Student: The target is a bacterial DUF6794 domain-containing protein.

Target sequence: MSDEVRWPRTVDQAVGVLLGLLPEDQKAKIAAMAECDLIMLHFGLGAWIRSHFGLWSGNEALLADTGTRHADDAAMVIIEALWRRLREAVVKVH

Starting nanobody sequence: EVQLVESGGGLVQPGGSLTLSCAASGSDFSLYNMAWYRQAPGKKRELVAGIETGRNTYYMDSVKGRFTISRDNAKNSVYLQMNSLRAEDTAVYYCAAYLAGTPDFSLYWGQGTLVTVSS

This is the structural model for those sequences.
Amino acid sequence: MSDEVRWPRTVDQAVGVLLGLLPEDQKAKIAAMAECDLIMLHFGLGAWIRSHFGLWSGNEALLADTGTRHADDAAMVIIEALWRRLREAVVKVH
Amino acid sequence: EVQLVESGGGLVQPGGSLTLSCAASGSDFSLYNMAWYRQAPGKKRELVAGIETGRNTYYMDSVKGRFTISRDNAKNSVYLQMNSLRAEDTAVYYCAAYLAGTPDFSLYWGQGTLVTVSS
Repeated sequence: MSDEVRWPRTVDQAVGVLLGLLPEDQKAKIAAMAECDLIMLHFGLGAWIRSHFGLWSGNEALLADTGTRHADDAAMVIIEALWRRLREAVVKVH
Repeated sequence: EVQLVESGGGLVQPGGSLTLSCAASGSDFSLYNMAWYRQAPGKKRELVAGIETGRNTYYMDSVKGRFTISRDNAKNSVYLQMNSLRAEDTAVYYCAAYLAGTPDFSLYWGQGTLVTVSS
């Protein structure tokens, strides 16, 4: 049995894990970013996602759900989805 | 907290070469993923190249084959060798650092070094 069952298998699941994991101040920083600036997270949060969600190590379900063929692109799809979710939450907190 | 100082920018002719350096202090450099970004006047900042702690590298398509990123952990430095420079490479180049393997996704920037490619 592998640890594959513990990895998120969809973008929505991955975003849910990140929402539970990230400190509130980090969520606020991400929510404040412009969409065109999200690439700046590639070597920080993106690198963490690639390693901890198994994108290099056999999580083919998550890779497929992102619609990408490479862990780099998959991590950025997840970051954009997280960013959209965080901006939705900011609007609702009002 | 890590502090970053870029150097090596300047004026260079098209087709020329330039080496940028970024010296890090204040933290264990070997724990950071490093990258170079650039920003031309009136344009958004873009990722040029990066090198992870495990030495995996990344390059934007327009610089592949012309630019090489490297790191020297003993000297706490990251380098960008820029060859076959073009006018569109003119920008302020920024060094960036990301602490690897932690949920703290703080991004640290240097102050930038100007590269001008002009005849």

All structures and effects on binding here are a model's predictions, presumably reasonable guesses but not measurements.

The first trial is Y98L+G101V, numbering sequentially along each chain. In the binder's CDR3, Tyr98 hydrogen-bonds to the backbone of target Met40 and rests against Met40, Phe43 and Gly44, while Gly101 grazes target Trp48. Does the binder hold on any differently?

Tutor: Yes, it is predicted to hold on less well. The variant has no reliable placement on the target, so there are no contacts to explain the loss, and this trial cannot separate the mutations.

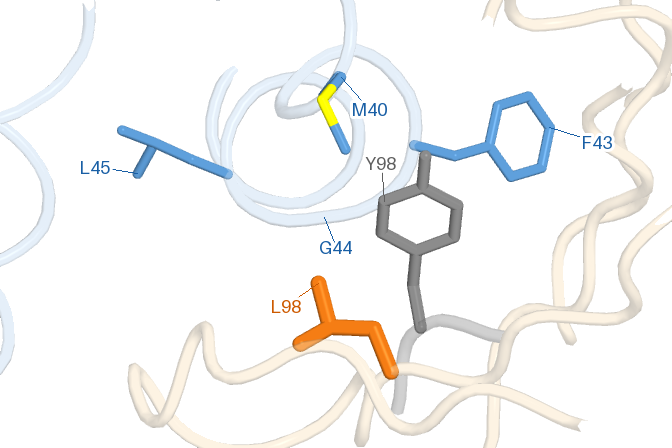
Y98L near target Met40, Phe43 and Gly44, with the old side chain gray, the new one orange and target residues blue. Only one of the repeated predictions is pictured each time, with dashes for its possible hydrogen bonds; some don't hold up in repeat predictions, and the text doesn't count them.

Student: Next is N33D+E52D. Asn33 in CDR1 hydrogen-bonds to the backbone of target Phe43. Glu52 in CDR2 touches that same residue and forms a salt bridge with target Arg50. What happens to complex formation?

Tutor: It is predicted to be disfavoured, again without a dependable bound structure. Aspartate cannot donate asparagine's hydrogen bond and has less reach than glutamate, so either mutation could contribute.

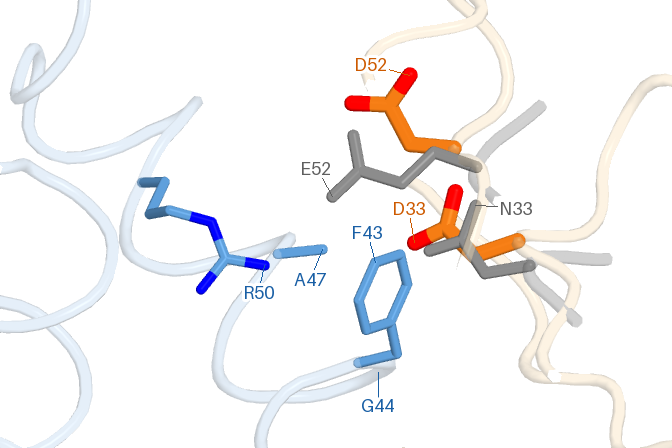
N33D+E52D with target Phe43, Gly44, Ala47 and Arg50.

Student: How does E52D alone, changing the partner of target Phe43 and Arg50, compare with the baseline?

Tutor: Its predicted affinity falls short, so the starting design remains the baseline. The binding arrangement is uncertain, but since the charge is unchanged, length probably matters: a side chain one carbon shorter may struggle to reach Arg50.

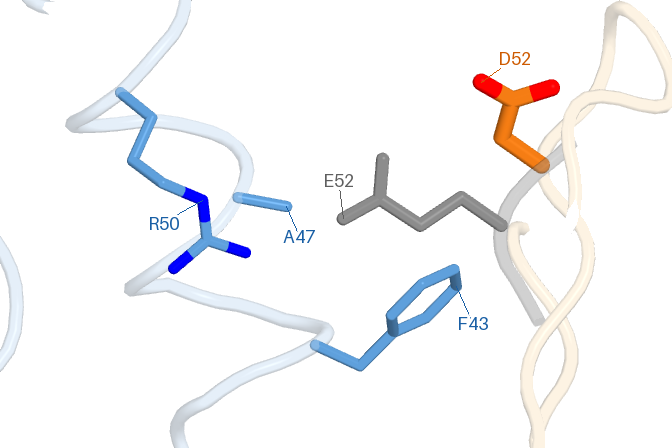
E52D with target Phe43, Ala47 and Arg50.

Student: Which way does binding move with Y98L alone, replacing the tyrosine against target Met40, Phe43 and Gly44?

Tutor: Predicted binding stays about flat, and the baseline stands. Leu98 keeps only the Gly44 contact, and binder Ala35 and Leu47 lose contact with target Phe43 and His42, respectively. Tyrosine's hydrogen bond seems dispensable. This also points to G101V as the liability in the first trial, at least alongside Leu98.

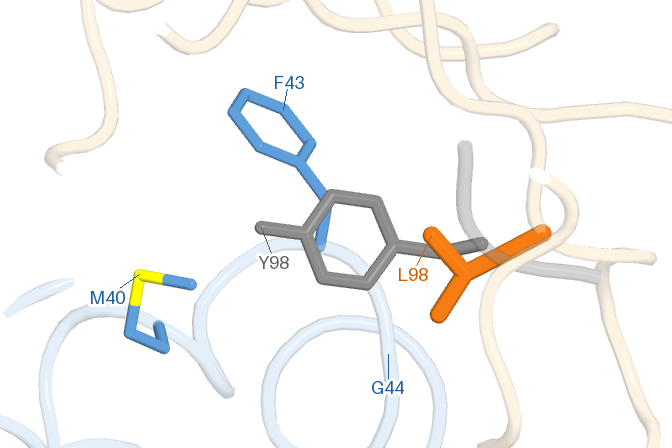
Y98L with target Met40, Phe43 and Gly44.

Student: Asn56 in CDR2 has no steady target contact, and Pro103 in CDR3 only brushes target Leu22, Pro23, Gln26 and Trp48. Does N56H+P103L change the binder's hold?

Tutor: Yes, it is predicted to hold on better, and this becomes the baseline. His56 lies against target Trp56 and hydrogen-bonds to target Asp72, while Leu103 meets target Leu21, Leu22 and Trp48. A polar ring suits a tryptophan with an acid nearby, and leucine suits a hydrophobic patch, so either could supply the gain.

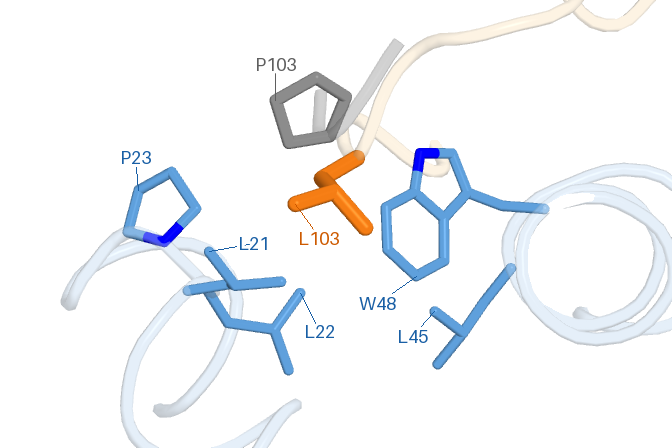
P103L with target Leu21, Leu22, Pro23 and Trp48.

Student: In this baseline, Phe105 in CDR3 touches target Gln26 and bonds to it through its own backbone. What does F105I do to complex formation?

Tutor: It is predicted to be favoured, and F105I is carried forward. Ile105 keeps the backbone hydrogen bond and nestles against target Lys29, Ile30 and Leu41. The branched side chain may fit that largely nonpolar surface better in this version of the loop.

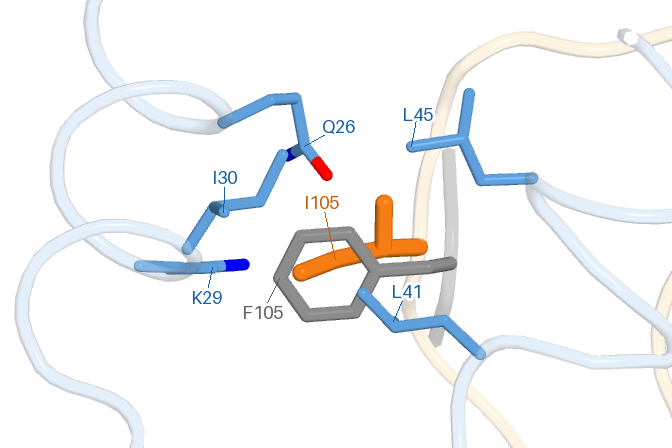
F105I with target Gln26, Lys29, Ile30 and Leu41.

Student: Binder Leu103 contacts target Leu21, Leu22 and Trp48, while Leu107, also in CDR3, hardly reaches target Met40. How does L103P+L107G compare in affinity?

Tutor: It is predicted to outperform the baseline and replaces it. The restored Pro103 sits against Leu22 and Trp48, and Gly107 has no lasting contact. Binder Ala35, Glu52 and Met60 gain contacts with target Phe43, Ala47 and Ile39, respectively, though binder Asn33 lets go of Phe43. Glycine's flexibility or proline's rigidity may help the binder settle differently. We now carry N56H+F105I+L107G.

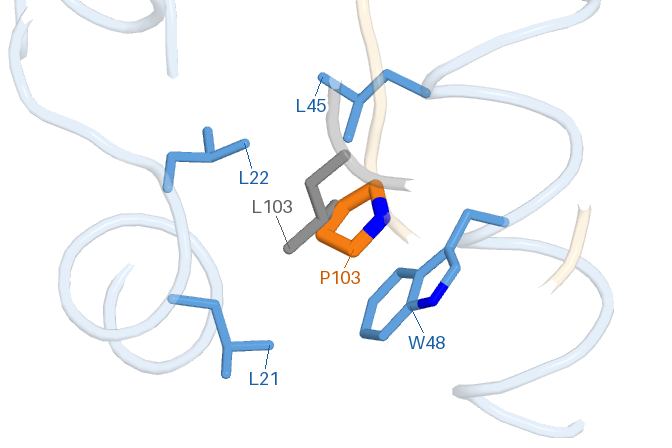
L103P with target Leu21, Leu22, Leu45 and Trp48.

Student: Tyr58 in CDR2 lies against target His42, Phe43 and Asp72, and binder Pro103 against target Leu22 and Trp48. Where does binding go with Y58V+P103T?

Tutor: Sharply downward, in the prediction. Val58 keeps His42 and Phe43 but misses Asp72, while Thr103 keeps proline's partners and adds target Leu45. The salt bridge from binder Lys44 to target Asp37 also disappears. Losing either the broad aromatic ring or proline's restraint on the loop could be responsible.

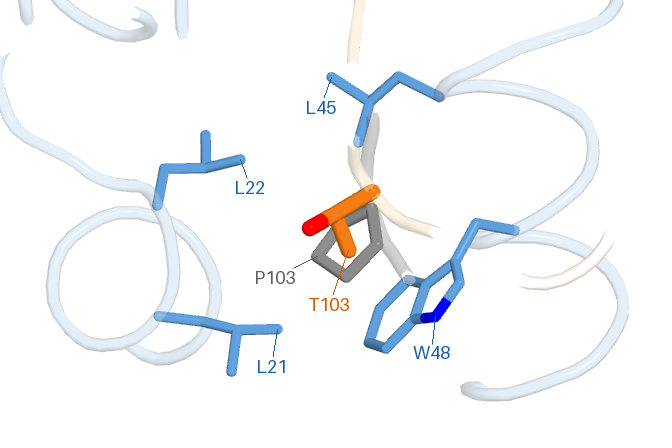
P103T with target Leu22, Leu45 and Trp48.

Student: Binder His56 rests on target Trp56, and Asp104 in CDR3 shares a backbone-to-backbone hydrogen bond with target Leu45. Does H56F+D104Q alter the grip?

Tutor: Yes, the modelled grip is far weaker. Phe56 finds no stable contact, whereas Gln104 preserves the backbone bond. An aromatic ring alone may be insufficient at binder position 56, although removing the charge at 104 could matter too.

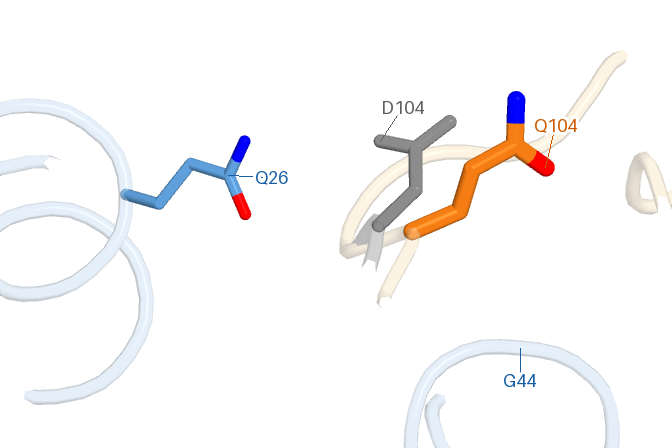
D104Q with target Gln26 and Gly44.

Student: What is the outlook for complex formation with H56K alone, replacing the histidine beside target Trp56?

Tutor: It is predicted to be strongly disfavoured. Lys56 still touches the tryptophan, but binder Lys44 loses its salt bridge and binder Glu52 leaves target Ala47. A positive charge might look attractive near target Asp72, yet no salt bridge to it appears. Histidine's compact, flat ring probably fits better than a long, flexible chain.

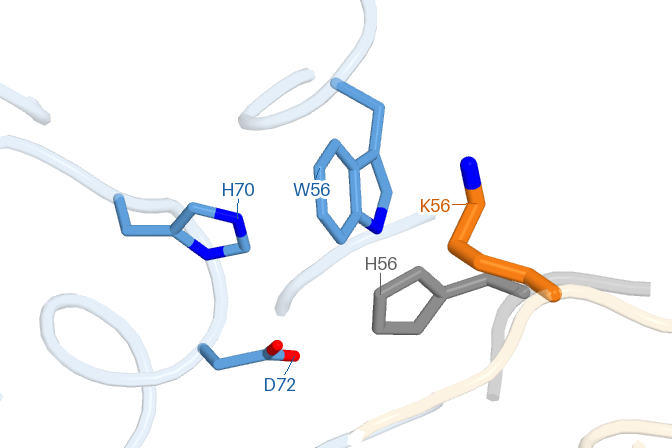
H56K with target Trp56, His70 and Asp72.

Student: Binder Tyr98 now contacts target Phe43 and Gly44. How does Y98Q measure up against the baseline?

Tutor: It falls short in predicted affinity. Gln98 keeps those contacts and adds hydrogen bonds to the backbones of target Met40, Phe43 and Gly44. Meanwhile, binder Tyr37 shifts its hydrogen bond from target Met40 to Ile39, and binder Lys44 loses its salt bridge. The new bonds may not repay the cost of taking an amide out of water, which would fit the tolerance for leucine earlier.

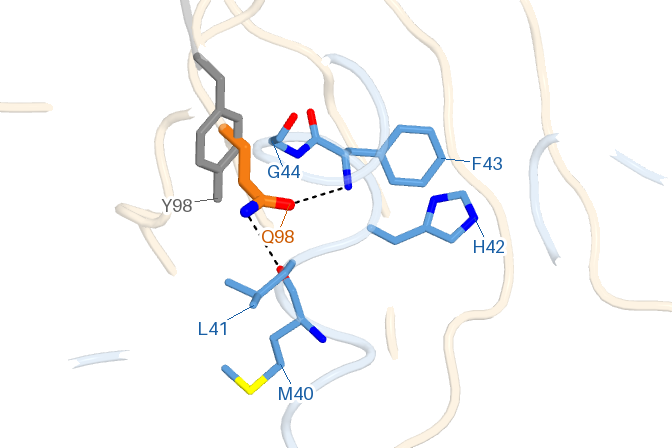
Y98Q with target Met40, Phe43 and Gly44.

Student: Y58Q+A100E changes the tyrosine on target His42, Phe43 and Asp72, plus a CDR3 alanine that skims target Trp48 and His52. Which direction does binding take?

Tutor: It is predicted to drop steeply. Gln58 hydrogen-bonds to His42 and touches Asp72 but loses Phe43. Glu100 only grazes target Ala47 and Ser51. Lost aromatic packing is a plausible cause, as is a new charge without a partner.

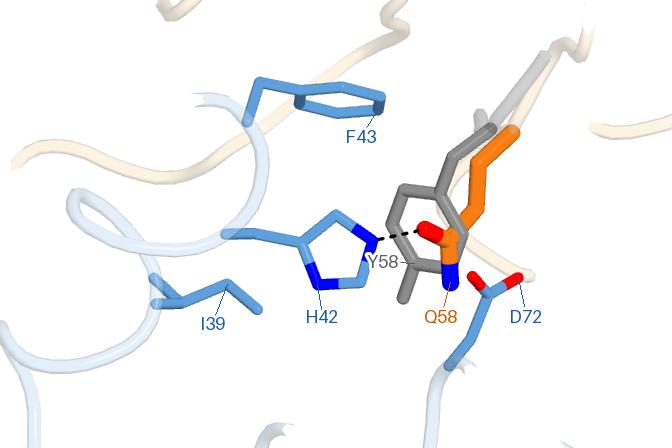
Y58Q with target His42, Phe43 and Asp72.

Student: If Y58N alone replaces that ring against target His42, Phe43 and Asp72, does the binder hold differently?

Tutor: Yes, it is expected to lose much of its hold. Asn58 touches Phe43 and hydrogen-bonds to Asp72 but leaves His42, and the backbone bond from binder Gly101 to target Trp48 goes too. This isolates position 58 and suggests that a small polar group cannot replace tyrosine's broad surface.

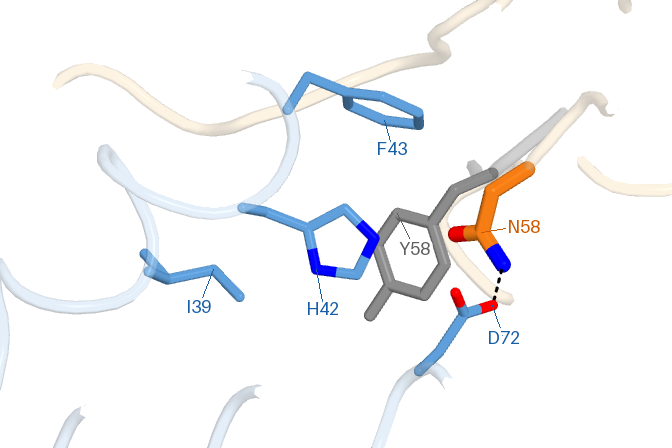
Y58N with target Ile39, His42, Phe43 and Asp72.

Student: Y58T+A100I changes the same tyrosine, along with the alanine lightly touching target Trp48 and His52. What do you predict for complex formation?

Tutor: It comes out strongly disfavoured in the model. Thr58 contacts target His42 and Phe43 and hydrogen-bonds to Asp72, while Ile100 remains at the fringe. Binder Gly101 again loses its backbone bond. Threonine may cover tyrosine's partners less fully, though A100I could share the blame.

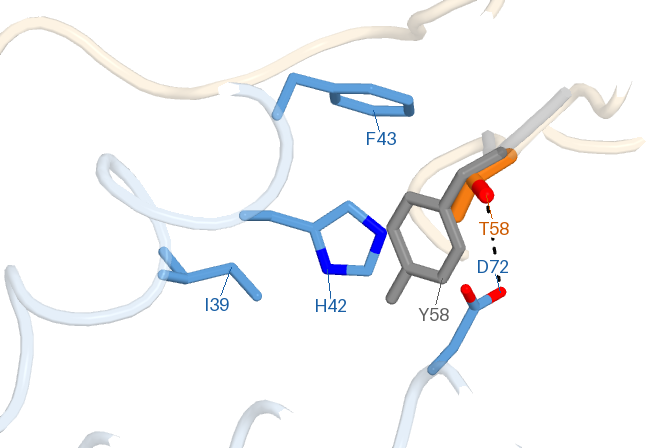
Y58T with target His42, Phe43 and Asp72.

Student: Binder Gly101 has that backbone bond to target Trp48, and binder Ile105 contacts target Gln26, Lys29, Ile30, Leu41 and Leu45. How does G101S+I105F compare with the baseline?

Tutor: It outperforms it in predicted affinity, and both mutations are kept. Ser101 retains the backbone bond. Phe105 keeps isoleucine's partners, adds target Gly44 and makes a backbone hydrogen bond to Gln26, which binder Ser106 now bonds to as well. Isoleucine does better in the earlier loop, so the changes at 103 and 107 may have made room for the ring. Alternatively, serine may supply the gain.

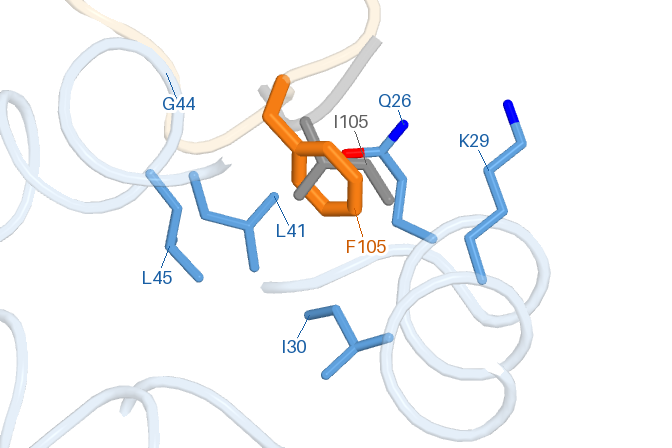
I105F with target Gln26, Lys29, Ile30, Leu41, Gly44 and Leu45.

Student: Ala35 in CDR1 sits against target Phe43. Which way does A35W move binding?

Tutor: Far downward, by prediction, and no trustworthy bound arrangement emerges. Alanine's methyl group already reaches Phe43, so tryptophan probably fills space that the target's ring needs.

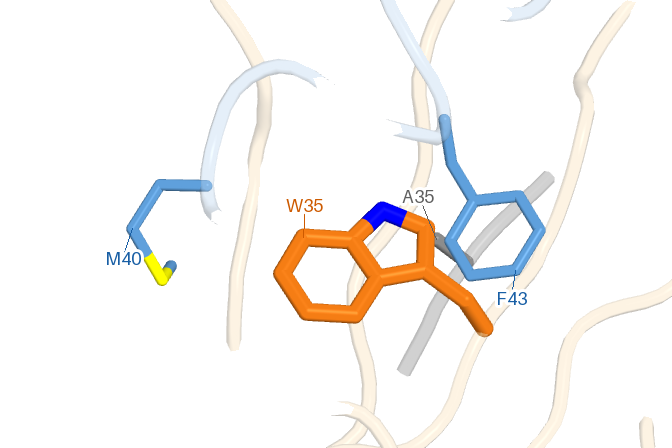
A35W with target Met40 and Phe43.

Student: Binder Glu52 contacts target Phe43, Ala47 and Trp56, hydrogen-bonds to that tryptophan and bridges to Arg50, though it lies near the like-charged Asp72. Binder His56 also touches the tryptophan. Does E52D+H56N change the hold?

Tutor: Yes, the predicted hold weakens. Asn56 still touches target Trp56, but Asp52 keeps only Phe43, losing the salt bridge and hydrogen bond. That supports the idea that glutamate's reach matters, even at the price of some repulsion, although losing histidine may contribute.

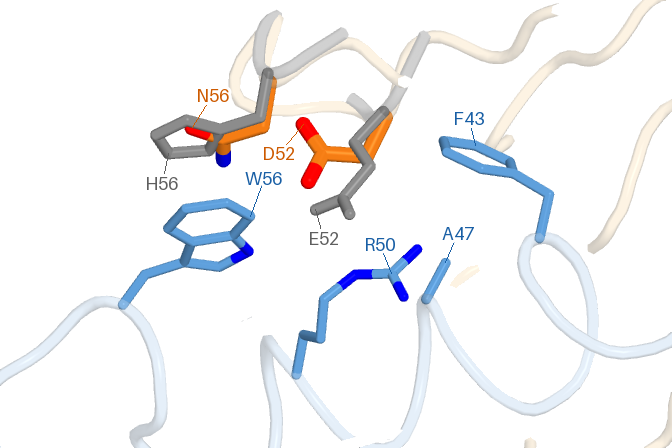
E52D+H56N with target Phe43, Ala47, Arg50 and Trp56.

Student: Binder Ser101 bonds through its backbone to target Trp48, and binder Phe105 bonds to target Gln26 while filling the patch around Ile30, Leu41 and Leu45. How does S101Y+F105S affect complex formation?

Tutor: It is predicted to be disfavoured. Tyr101 loses the bond and merely brushes target Trp48 and His52, and Ser105 makes no consistent contact. Serine is probably too small and polar for that patch, while bulk at 101 may displace the loop.

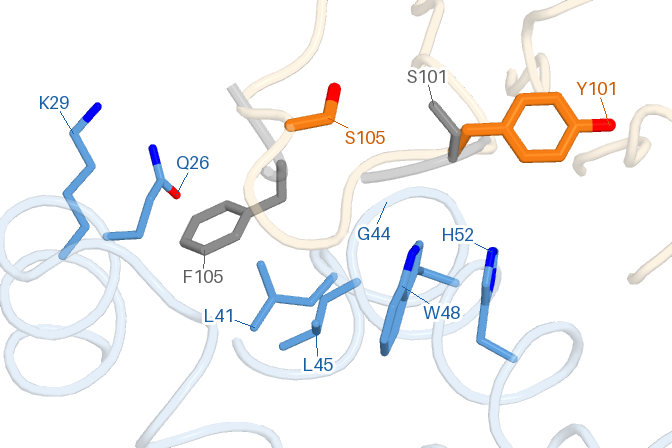
S101Y+F105S with target Gln26, Leu41, Leu45, Trp48 and His52.

Student: Binder Tyr58 touches target His42, Phe43 and Asp72, and binder Tyr98 touches target Phe43 and Gly44. How does the affinity of Y58F+Y98R compare?

Tutor: It is predicted to fall far short of the baseline. Phe58 keeps His42 and Phe43 but loses Asp72, Arg98 keeps tyrosine's partners, and binder Leu47 comes away from Phe43. The missing hydroxyl at 58 or a charge against the nonpolar surface at 98 could explain it, but the contacts do not settle which.

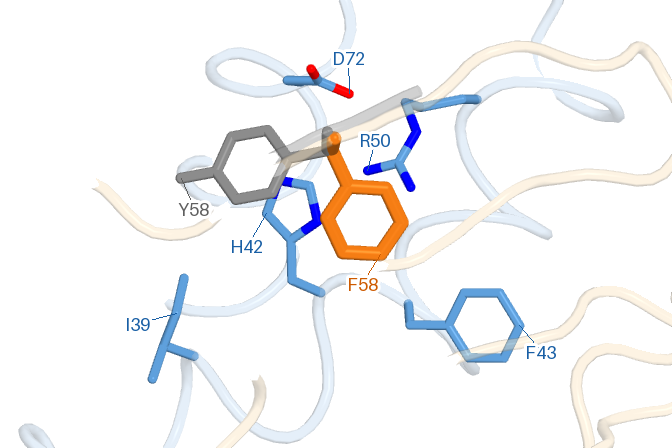
Y58F with target His42, Phe43, Arg50 and Asp72.

Student: Which design is best overall?

Tutor: The one carrying N56H+G101S+L107G, with Pro103 and Phe105 back as they began. It is predicted to bind far better than the start, and its interface is modelled with confidence.

Final sequence: EVQLVESGGGLVQPGGSLTLSCAASGSDFSLYNMAWYRQAPGKKRELVAGIETGRHTYYMDSVKGRFTISRDNAKNSVYLQMNSLRAEDTAVYYCAAYLASTPDFSGYWGQGTLVTVSS

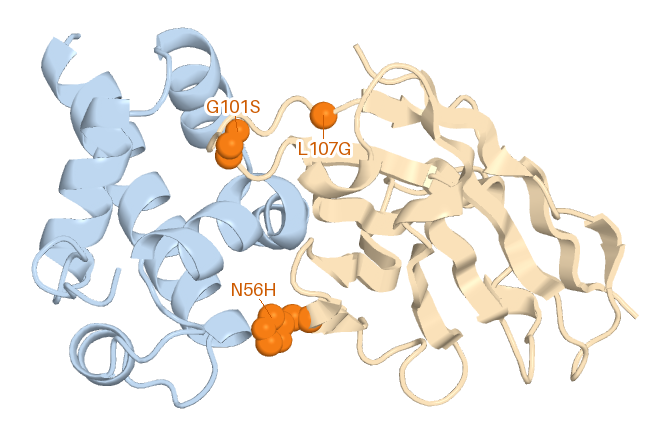
The whole final complex, with the target pale blue, the binder pale orange and the side chains that differ from the start as orange spheres.

Student: What does this target want from a binder?

Tutor: The predictions favour a close fit around target Phe43, formed by binder Ala35, Leu47, Glu52, Tyr58 and Tyr98. Position 35 does well small, and 58 prefers tyrosine: every variant replacing it fares far worse, though only Y58N tests it alone. Position 98 suits tyrosine and, in the starting design, tolerates leucine. Nearby, the predictions favour a glutamate at 52 long enough to reach target Arg50, and histidine at 56 against target Trp56.

In CDR3, they favour a small residue at 101 with its backbone bonded to target Trp48, and a sizeable hydrophobic residue at 105 against target Ile30, Leu41 and Leu45. Pro103, on target Leu22 and Trp48, does well paired with Gly107. The framework contributes too, with Tyr37 and Arg45 on target Met40 and Lys44 bridging to target Asp37, though no trial varies them.

The predictions argue against bulk at 35 and probably 101, a shorter acid at 52, lysine at 56, and trading the packing at 58, 98 or probably 105 for polar side chains, even where those offer new hydrogen bonds.